Scientist: A cysteine, flanked by a lysine and a proline, sits in a loop at the site on our target, D,D-heptose 1,7-bisphosphate phosphatase from Alphaproteobacteria.

The target sequence is: MKLALLDRDGVVVVNRPTNLKKPADIALLPGVAEGIARLNDAGVTVAICTNQPEVARGAMTTAELQIVHAALLARLKEDGAVVDRVFCCTSAAKCPRRKPAGGMLREALAHYGALAHRTPFVGDQLDDLRAAFHAGCRRVLVKTGLGTKALAAGIPDYLSPVAVYDDLAAAALDLLAGYSSGE

The starting design, a 63-residue minibinder, is: SEKELELFKEFMEVEVKHLLKRIEEARKQIGDPGKFERTKEKMVRNHRKAMKDLVEDFEEEQQ

The two are predicted to dock like this:
């Protein structure tokens, strides 16, 4: 495992009804910094892949989003966790990059030269699992954010296998154990 | 909109290309012709289910 991809909302930060619009709105979910730091210590590059349609909808500017993402990466770094890059789709419309399409994940894979089938995408929604499927990534669902709702609604069988964890810290620990055992 | 339709068509074409690539890799890795055919059938079936979900999402957005 050379690369791990994470959704932002409900995986790294608490989901906000009004979306994360300024640095003061940043609230890390419990154990996130620990989980990312474990991946870092194992030599795994961590990146975020996120849909942010609020830019296209005029609810925030590209500059505001950049400030939020810089502050998020700095806040994680203060806690010993490194996210290398945020890949973001700001489109409000269906397009090849926007989840549940796989294009943003493929972009991240190409950027790092990572193998899709060895790369988890950790999300909290069905559309995250669908994006992972289309990119050929491993499907990982956390129960934080909207993950419990997604699981209760039912996961389409074509997305199998799907690994399910309570949170990112549990996901990171198990994903690293699998690769250590000669995956 | 017509631009959104063109982007969606491009996405669908890309997904077909990725499916064909995965089938080709499976042909190289699976020596048993029967097992290969069953694997290919599963890949195609799963692709159709995934694309049906995407088409339904796109149609809902156009309403």
């Amino acid at each position: 495992m050379k690369l791990a991809l994470l959704d932002r909302d409900g995986v790294v930060v608490v989901n906000r009804p009004t979306n994360l619009k300024k640095p003061a709105d940043i609230a890390l979910l419990p154990g996130v910094a620990e989980g990312i730091a474990r991946l870092n210590d194992a030599g795994v590059t961590v990146a975020i892949c996120t849909n942010q349609p609020e830019v296209a909808r005029g609810a925030m500017t590209t500059a505001e989003l950049q400030i939020v993402h810089a502050a998020l990466l700095a806040r994680l770094k203060e806690d010993g966790a490194v996210v290398d890059r945020v890949f973001c789709c700001t489109s409000a419309a269906k397009c090849p990059r926007r989840k549940p399409a796989g294009g943003m994940l493929r972009e991240a894979l190409a950027h790092y030269g990572a193998l899709a089938h060895r790369t988890p995408f950790v999300g909290d929604q069905l559309d995250d699992l669908r994006a992972a499927f289309h990119a050929g990534c491993r499907r990982v669902l956390v129960k934080t954010g909207l993950g419990t709702k997604a699981l209760a609604a039912g996961i389409p069988d074509y997305l199998s296998p799907v690994a399910v964890y309570d949170d990112l810290a549990a996901a990171a620990l198990d994903l690293l154990a699998g690769y250590s055992s000669g995956e | 909109s017509e631009k959104e339709l063109e982007l969606f068509k491009e996405f669908m074409e890309v997904e077909v290309k990725h499916l064909l690539k995965r089938i080709e890799e499976a042909r190289k890795q699976i020596g048993d012709p029967g097992k290969f055919e069953r694997t290919k059938e599963k890949m195609v079936r799963n692709h159709r289910k995934a694309m049906k979900d995407l088409v339904e999402d796109f149609e809902e957005e156009q309403q």

How are substitutions in the binder judged?

Colleague: Each trial is compared with the reference, the best design so far. Every structure and effect here comes from computational prediction, and none is measured.

Scientist: What happens with H18F in the binder's first helix and K49A in its second?

Colleague: The starting design has no reliable pose, so neither old residue has known contacts. The pair is predicted to bind better and becomes the reference. F18 lies against target R106, and A49 against target Y158. A ring can cover an arginine's flat surface, and alanine leaves room for a tyrosine, but neither substitution can be credited alone.

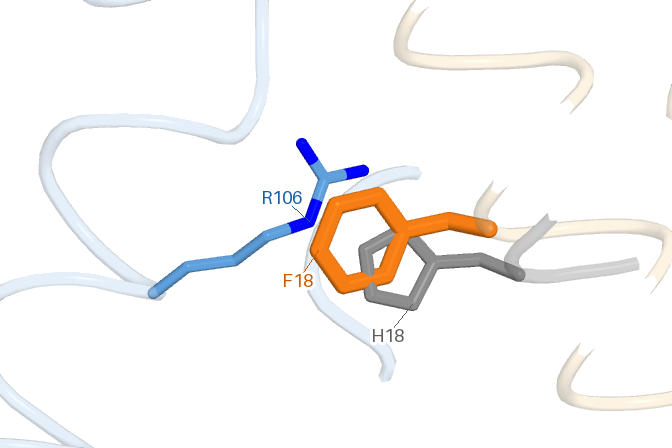
H18F is shown beside target R106, with the old side chain gray, the new one orange and the target's residues blue. Throughout, dashed lines are the polar contacts of just the one model drawn; the text counts only contacts that most of the models share.

Scientist: Binder L54, in the second helix, rests on target P100. What about L54R?

Colleague: It is predicted to bind far worse, and the binder no longer settles into a convincing position. Target K94 and R130 are nearby, so another positive charge is probably repelled.

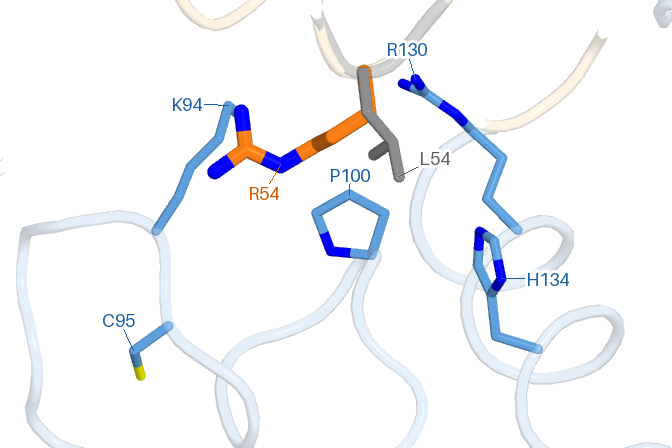
L54R is overlaid on the reference pose, with target K94, C95, P100, R130 and H134.

Scientist: And L54F, putting a ring where that leucine meets P100?

Colleague: Predicted binding is about the same, so leucine stays. F54 keeps P100 and reaches target K94, as does binder E61, while binder F8 loses K94 and binder F11 loses target P96. The gains and losses may cancel.

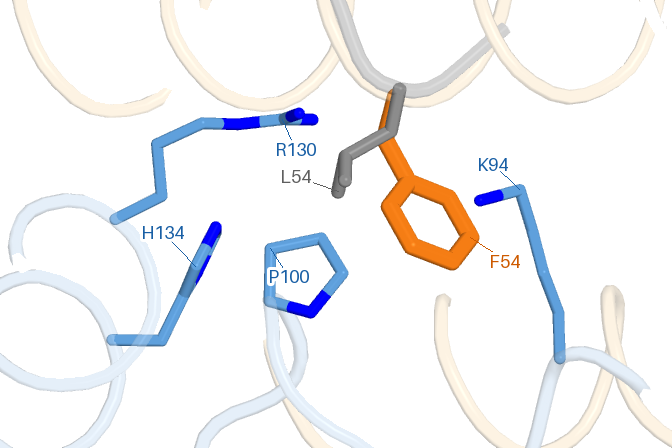
L54F is shown with target K94, P100, R130 and H134.

Scientist: In the first helix, binder E10 leans on target P96. How does E10R fare?

Colleague: It underperforms in silico and is dropped. R10 only grazes the proline. Reduced packing may be the cause, along with placing a positive charge beside a loop rich in lysine and arginine.

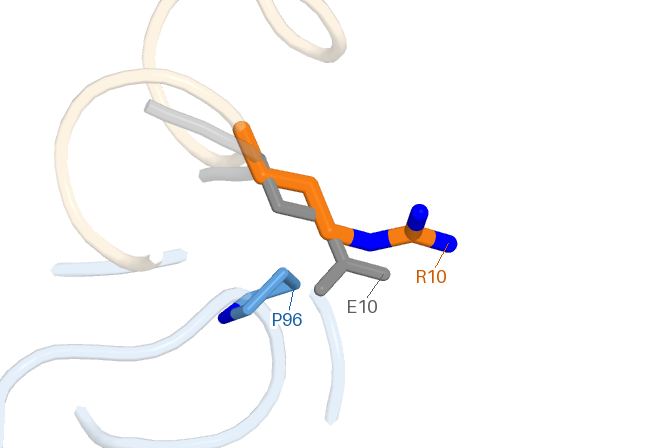
E10R is shown with target P96.

Scientist: Binder H47, in the second helix, just brushes target F133. What does H47F do?

Colleague: This variant outperforms the reference in silico and replaces it. F47 makes only glancing contact with target F133 and H134, which hardly explains the gain. Elsewhere, binder F11 picks up target K94 and P100, and binder E15 moves its hydrogen bond from target H134 to the backbone of G102. The benefit may come from reseating the first helix.

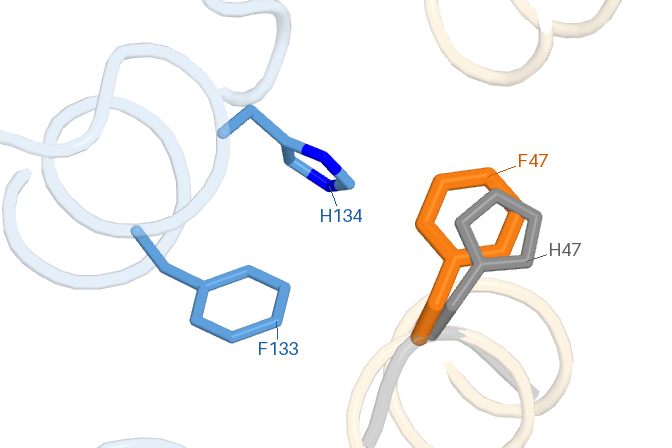
H47F is shown with target F133 and H134.

Scientist: Near the end of the second helix, binder E61 forms a salt bridge with target K94. What about E61W?

Colleague: Predicted binding is far worse, with no dependable pose, and glutamate stays. Tryptophan cannot supply the opposite charge, and its bulk may fit poorly against this loop.

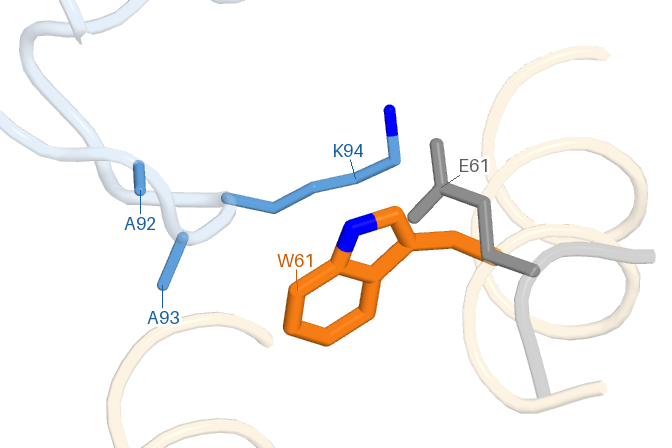
E61W is shown with target A92, A93 and K94.

Scientist: And E61D, shortening the acid that pairs with K94?

Colleague: It is predicted to bind worse and is not kept. The salt bridge survives and binder L54 gains target H134, but binder F11 loses target K94 and P100. Perhaps the shorter side chain shifts the binder to reach the lysine, so length would matter as well as charge.

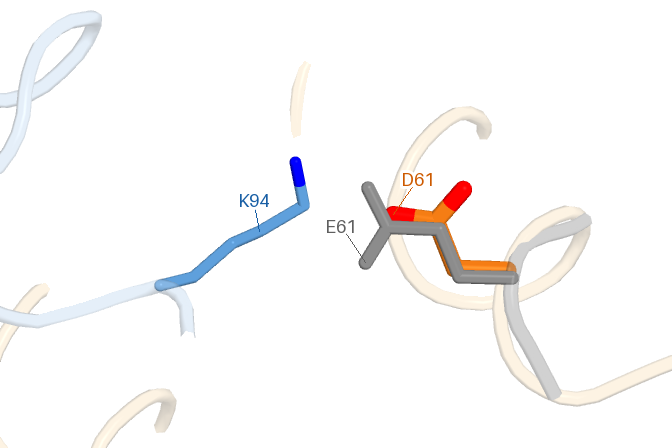
E61D is shown with target K94.

Scientist: How about E10Q with D57A? Binder E10 touches target P96, while D57, in the second helix, pairs with target R130 and lies near the like-charged target D127.

Colleague: Together they underperform by a wide margin in silico, leaving no trustworthy pose, and both are discarded. Two acids disappear from a surface facing several positive residues. Losing the R130 salt bridge is a plausible cause, but this trial cannot separate the two effects.

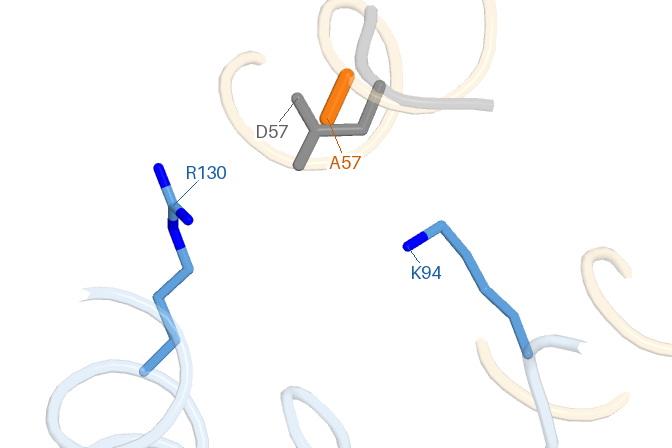
D57A is shown with target K94 and R130.

Scientist: Binder R22, in the first helix, hydrogen-bonds to the backbone of target H134. What follows from R22M?

Colleague: It is predicted to bind far worse, so arginine stays. M22 has no lasting target contact. Binder E15 gains a hydrogen bond to target H134 and binder F18 reaches target A135, while binder F11 loses target P100. Methionine cannot donate arginine's hydrogen bond, and this particular design may depend on it to stay seated.

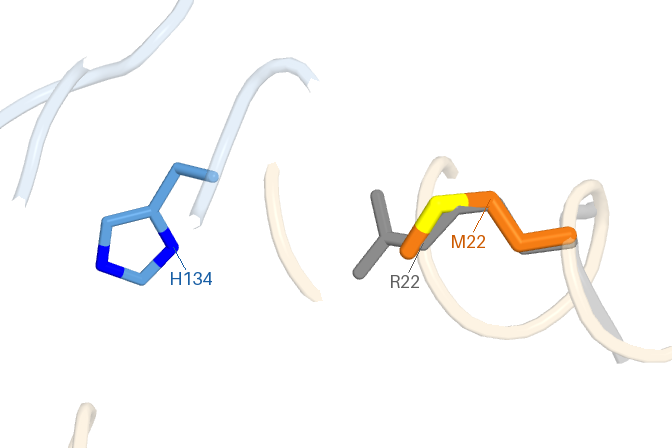
R22M is shown with target H134.

Scientist: Binder F11, in the first helix, touches target K94, C95, P96, P100 and A101. What about F11M?

Colleague: It is predicted to bind far better and becomes the reference. M11 keeps C95, P96 and A101 but gives up K94 and P100. A slender, flexible hydrophobic chain probably follows the loop more comfortably than a rigid ring. Touching more residues need not mean fitting them well.

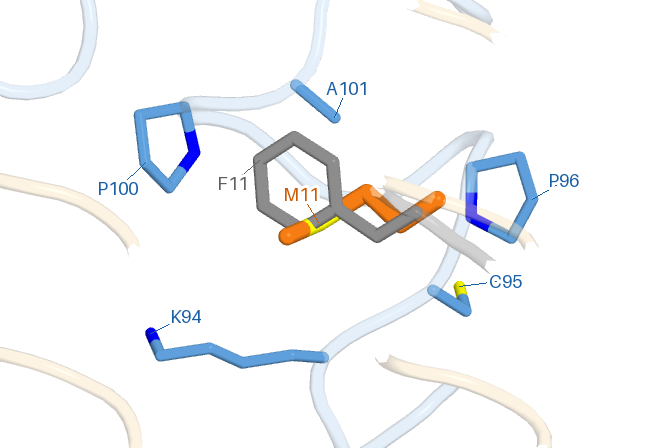
F11M is shown with target K94, C95, P96, P100 and A101.

Scientist: Binder A49 sits against target Y158. How does A49L compare?

Colleague: The two are about level in silico, and alanine is retained. Leucine meets the same tyrosine and finds no new partner, so the extra bulk seems tolerated without being useful.

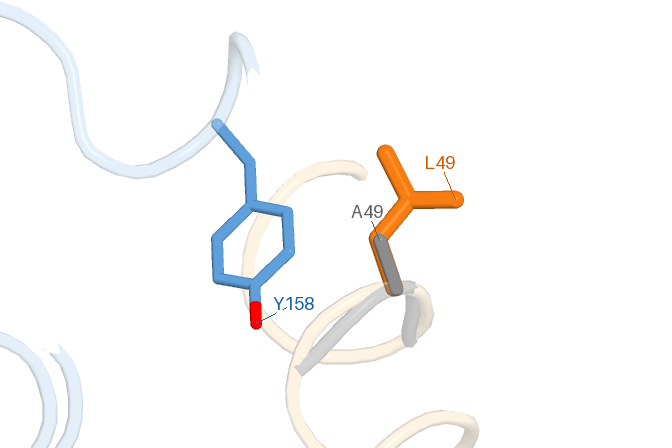
A49L is shown with target Y158.

Scientist: What about F18H, returning histidine to where binder F18 covers target R106?

Colleague: Predicted binding hardly changes, and F18 stays. H18 also lies against R106 and adds a hydrogen bond to it, so either ring appears to serve. That hints that K49A mattered more in the first trial, though the binder has changed since then.

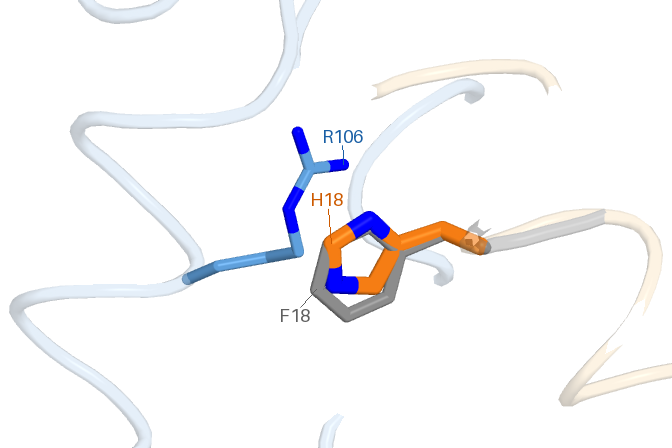
F18H is shown with target R106.

Scientist: Binder L20, in the first helix, has no persistent contact with the target. What does L20K do?

Colleague: It performs much like the reference in silico and is not adopted. Lysine makes no lasting contact either, which probably explains why the new charge matters so little.

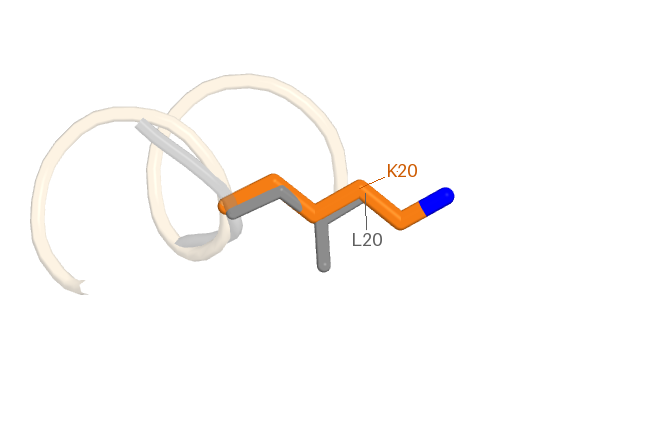
L20K is shown, with no target residue close enough to draw.

Scientist: And L54D with E60R? Binder L54 rests on target P100, while E60, also in the second helix, has no regular target partner.

Colleague: The pair is predicted to bind about as well as the reference, which stands. D54 forms a salt bridge with target R130 and a hydrogen bond to target H134, while R60 stays unengaged. These polar contacts may make up for the lost packing, although D54 is not tested alone. Leucine, phenylalanine and aspartate all seem acceptable here, which fits the idea that arginine's problem is its charge.

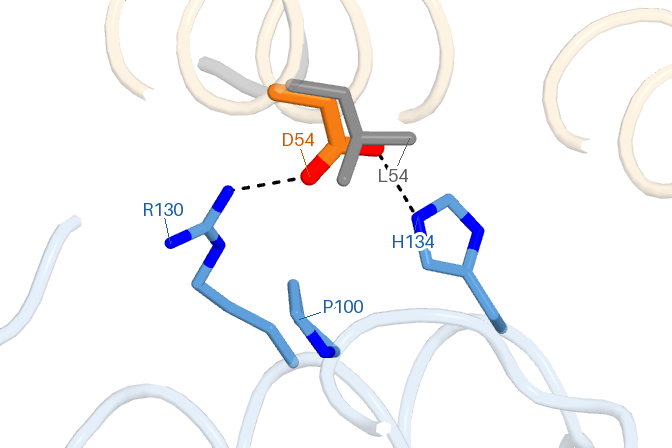
L54D is shown with target P100, R130 and H134.

Scientist: Binder R22 still hydrogen-bonds to the backbone of target H134. What does R22M do in the current reference?

Colleague: This time predicted binding is essentially unchanged, and arginine is kept. M22 again lacks a lasting contact, and binder F18 again reaches target A135. The two references differ only by F11M, so a better fit at binder position 11 may make the hydrogen bond dispensable. A substitution's cost can depend on the rest of the design.

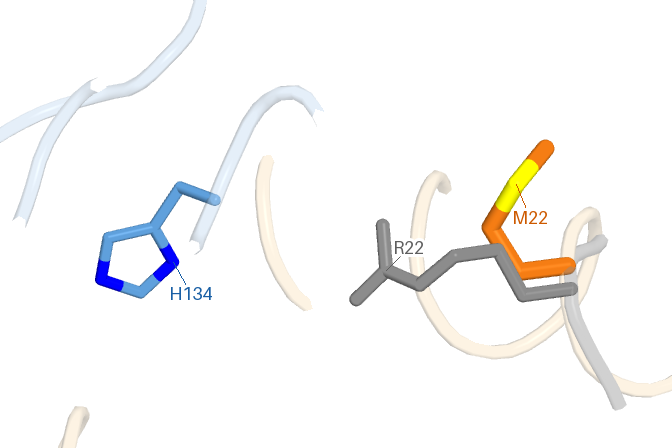
R22M is shown with target H134.

Scientist: Binder E41, in the second helix, makes no sustained target contact. How does E41K fare?

Colleague: It roughly matches the reference in silico and is left out. K41 also stays clear of the target, so the charge reversal is probably too remote to matter.

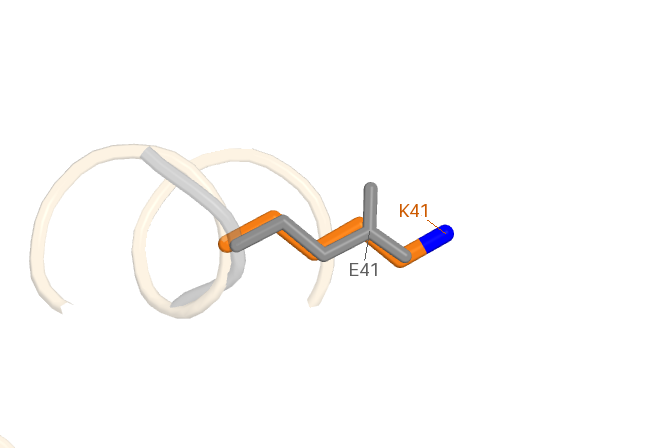
E41K is shown, with no target residue close enough to draw.

Scientist: What about F18N with D53T? Binder F18 covers target R106, and D53, in the second helix, both rests against and hydrogen-bonds to target Y158.

Colleague: The combination is predicted to bind far worse, has no credible pose and is set aside. Asparagine lacks the ring shared by phenylalanine and histidine, while threonine lacks aspartate's charge and may miss the tyrosine. Either change, or both, could be responsible.

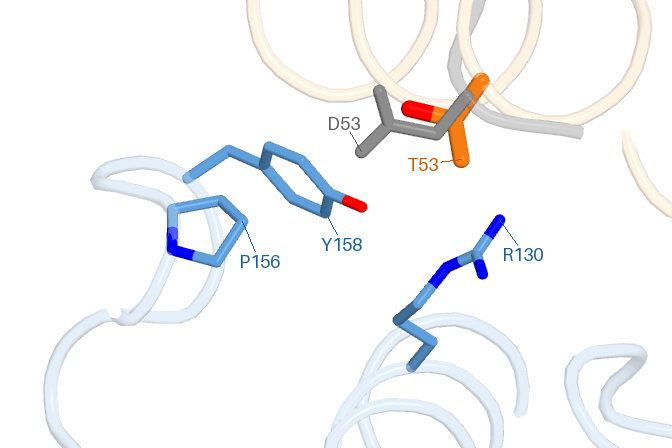
D53T is overlaid on the reference pose, with target R130, P156 and Y158.

Scientist: Which design is best overall?

Colleague: The one carrying F11M, H18F, H47F and K49A. It is predicted to bind far better than the start, with a confidently modelled interface.

Its sequence is: SEKELELFKEMMEVEVKFLLKRIEEARKQIGDPGKFERTKEKMVRNFRAAMKDLVEDFEEEQQ

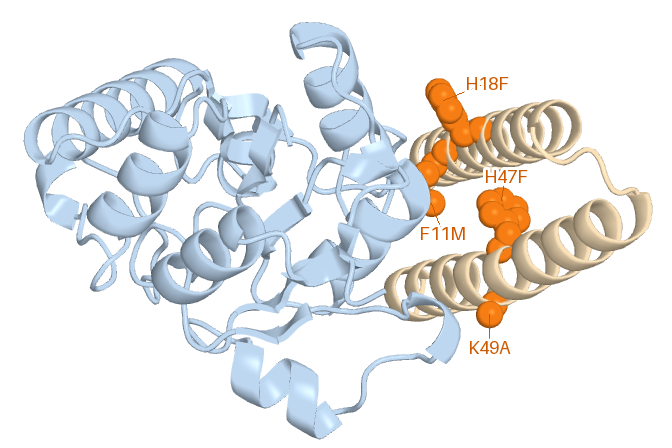
The final complex is shown with the target pale blue, the binder pale orange and the side chains that differ from the start as orange spheres.

Scientist: So what does this target want from a binder?

Colleague: The predictions favor hydrophobic packing on its loop, with acids placed to meet its positive residues. On the binder's first helix, flexible methionine at 11 is preferred to phenylalanine against target C95, P96 and A101, with binder L7, F8, E10 and V14 also lining that loop. Target R106 takes a salt bridge from binder E15 and either tested ring at 18. Binder R22's backbone hydrogen bond appears optional once M11 is present.

On the second helix, the predictions favor a full-length glutamate at 61 for target K94, and phenylalanine at 47, probably for indirect reasons. Binder N46, A49, A50 and D53 surround target Y158, and alanine is enough at 49. Binder D53 and D57, the partner of target R130, look worth keeping, though each is changed only in a pair. Position 54 accepts a hydrophobic side chain and apparently an acid, while 20 and 41 tolerate lysine.

The predictions argue against arginine at binder positions 10 or 54, tryptophan or aspartate at 61, removing the acids at 10 and 57 together, and giving up both the ring at 18 and the aspartate at 53.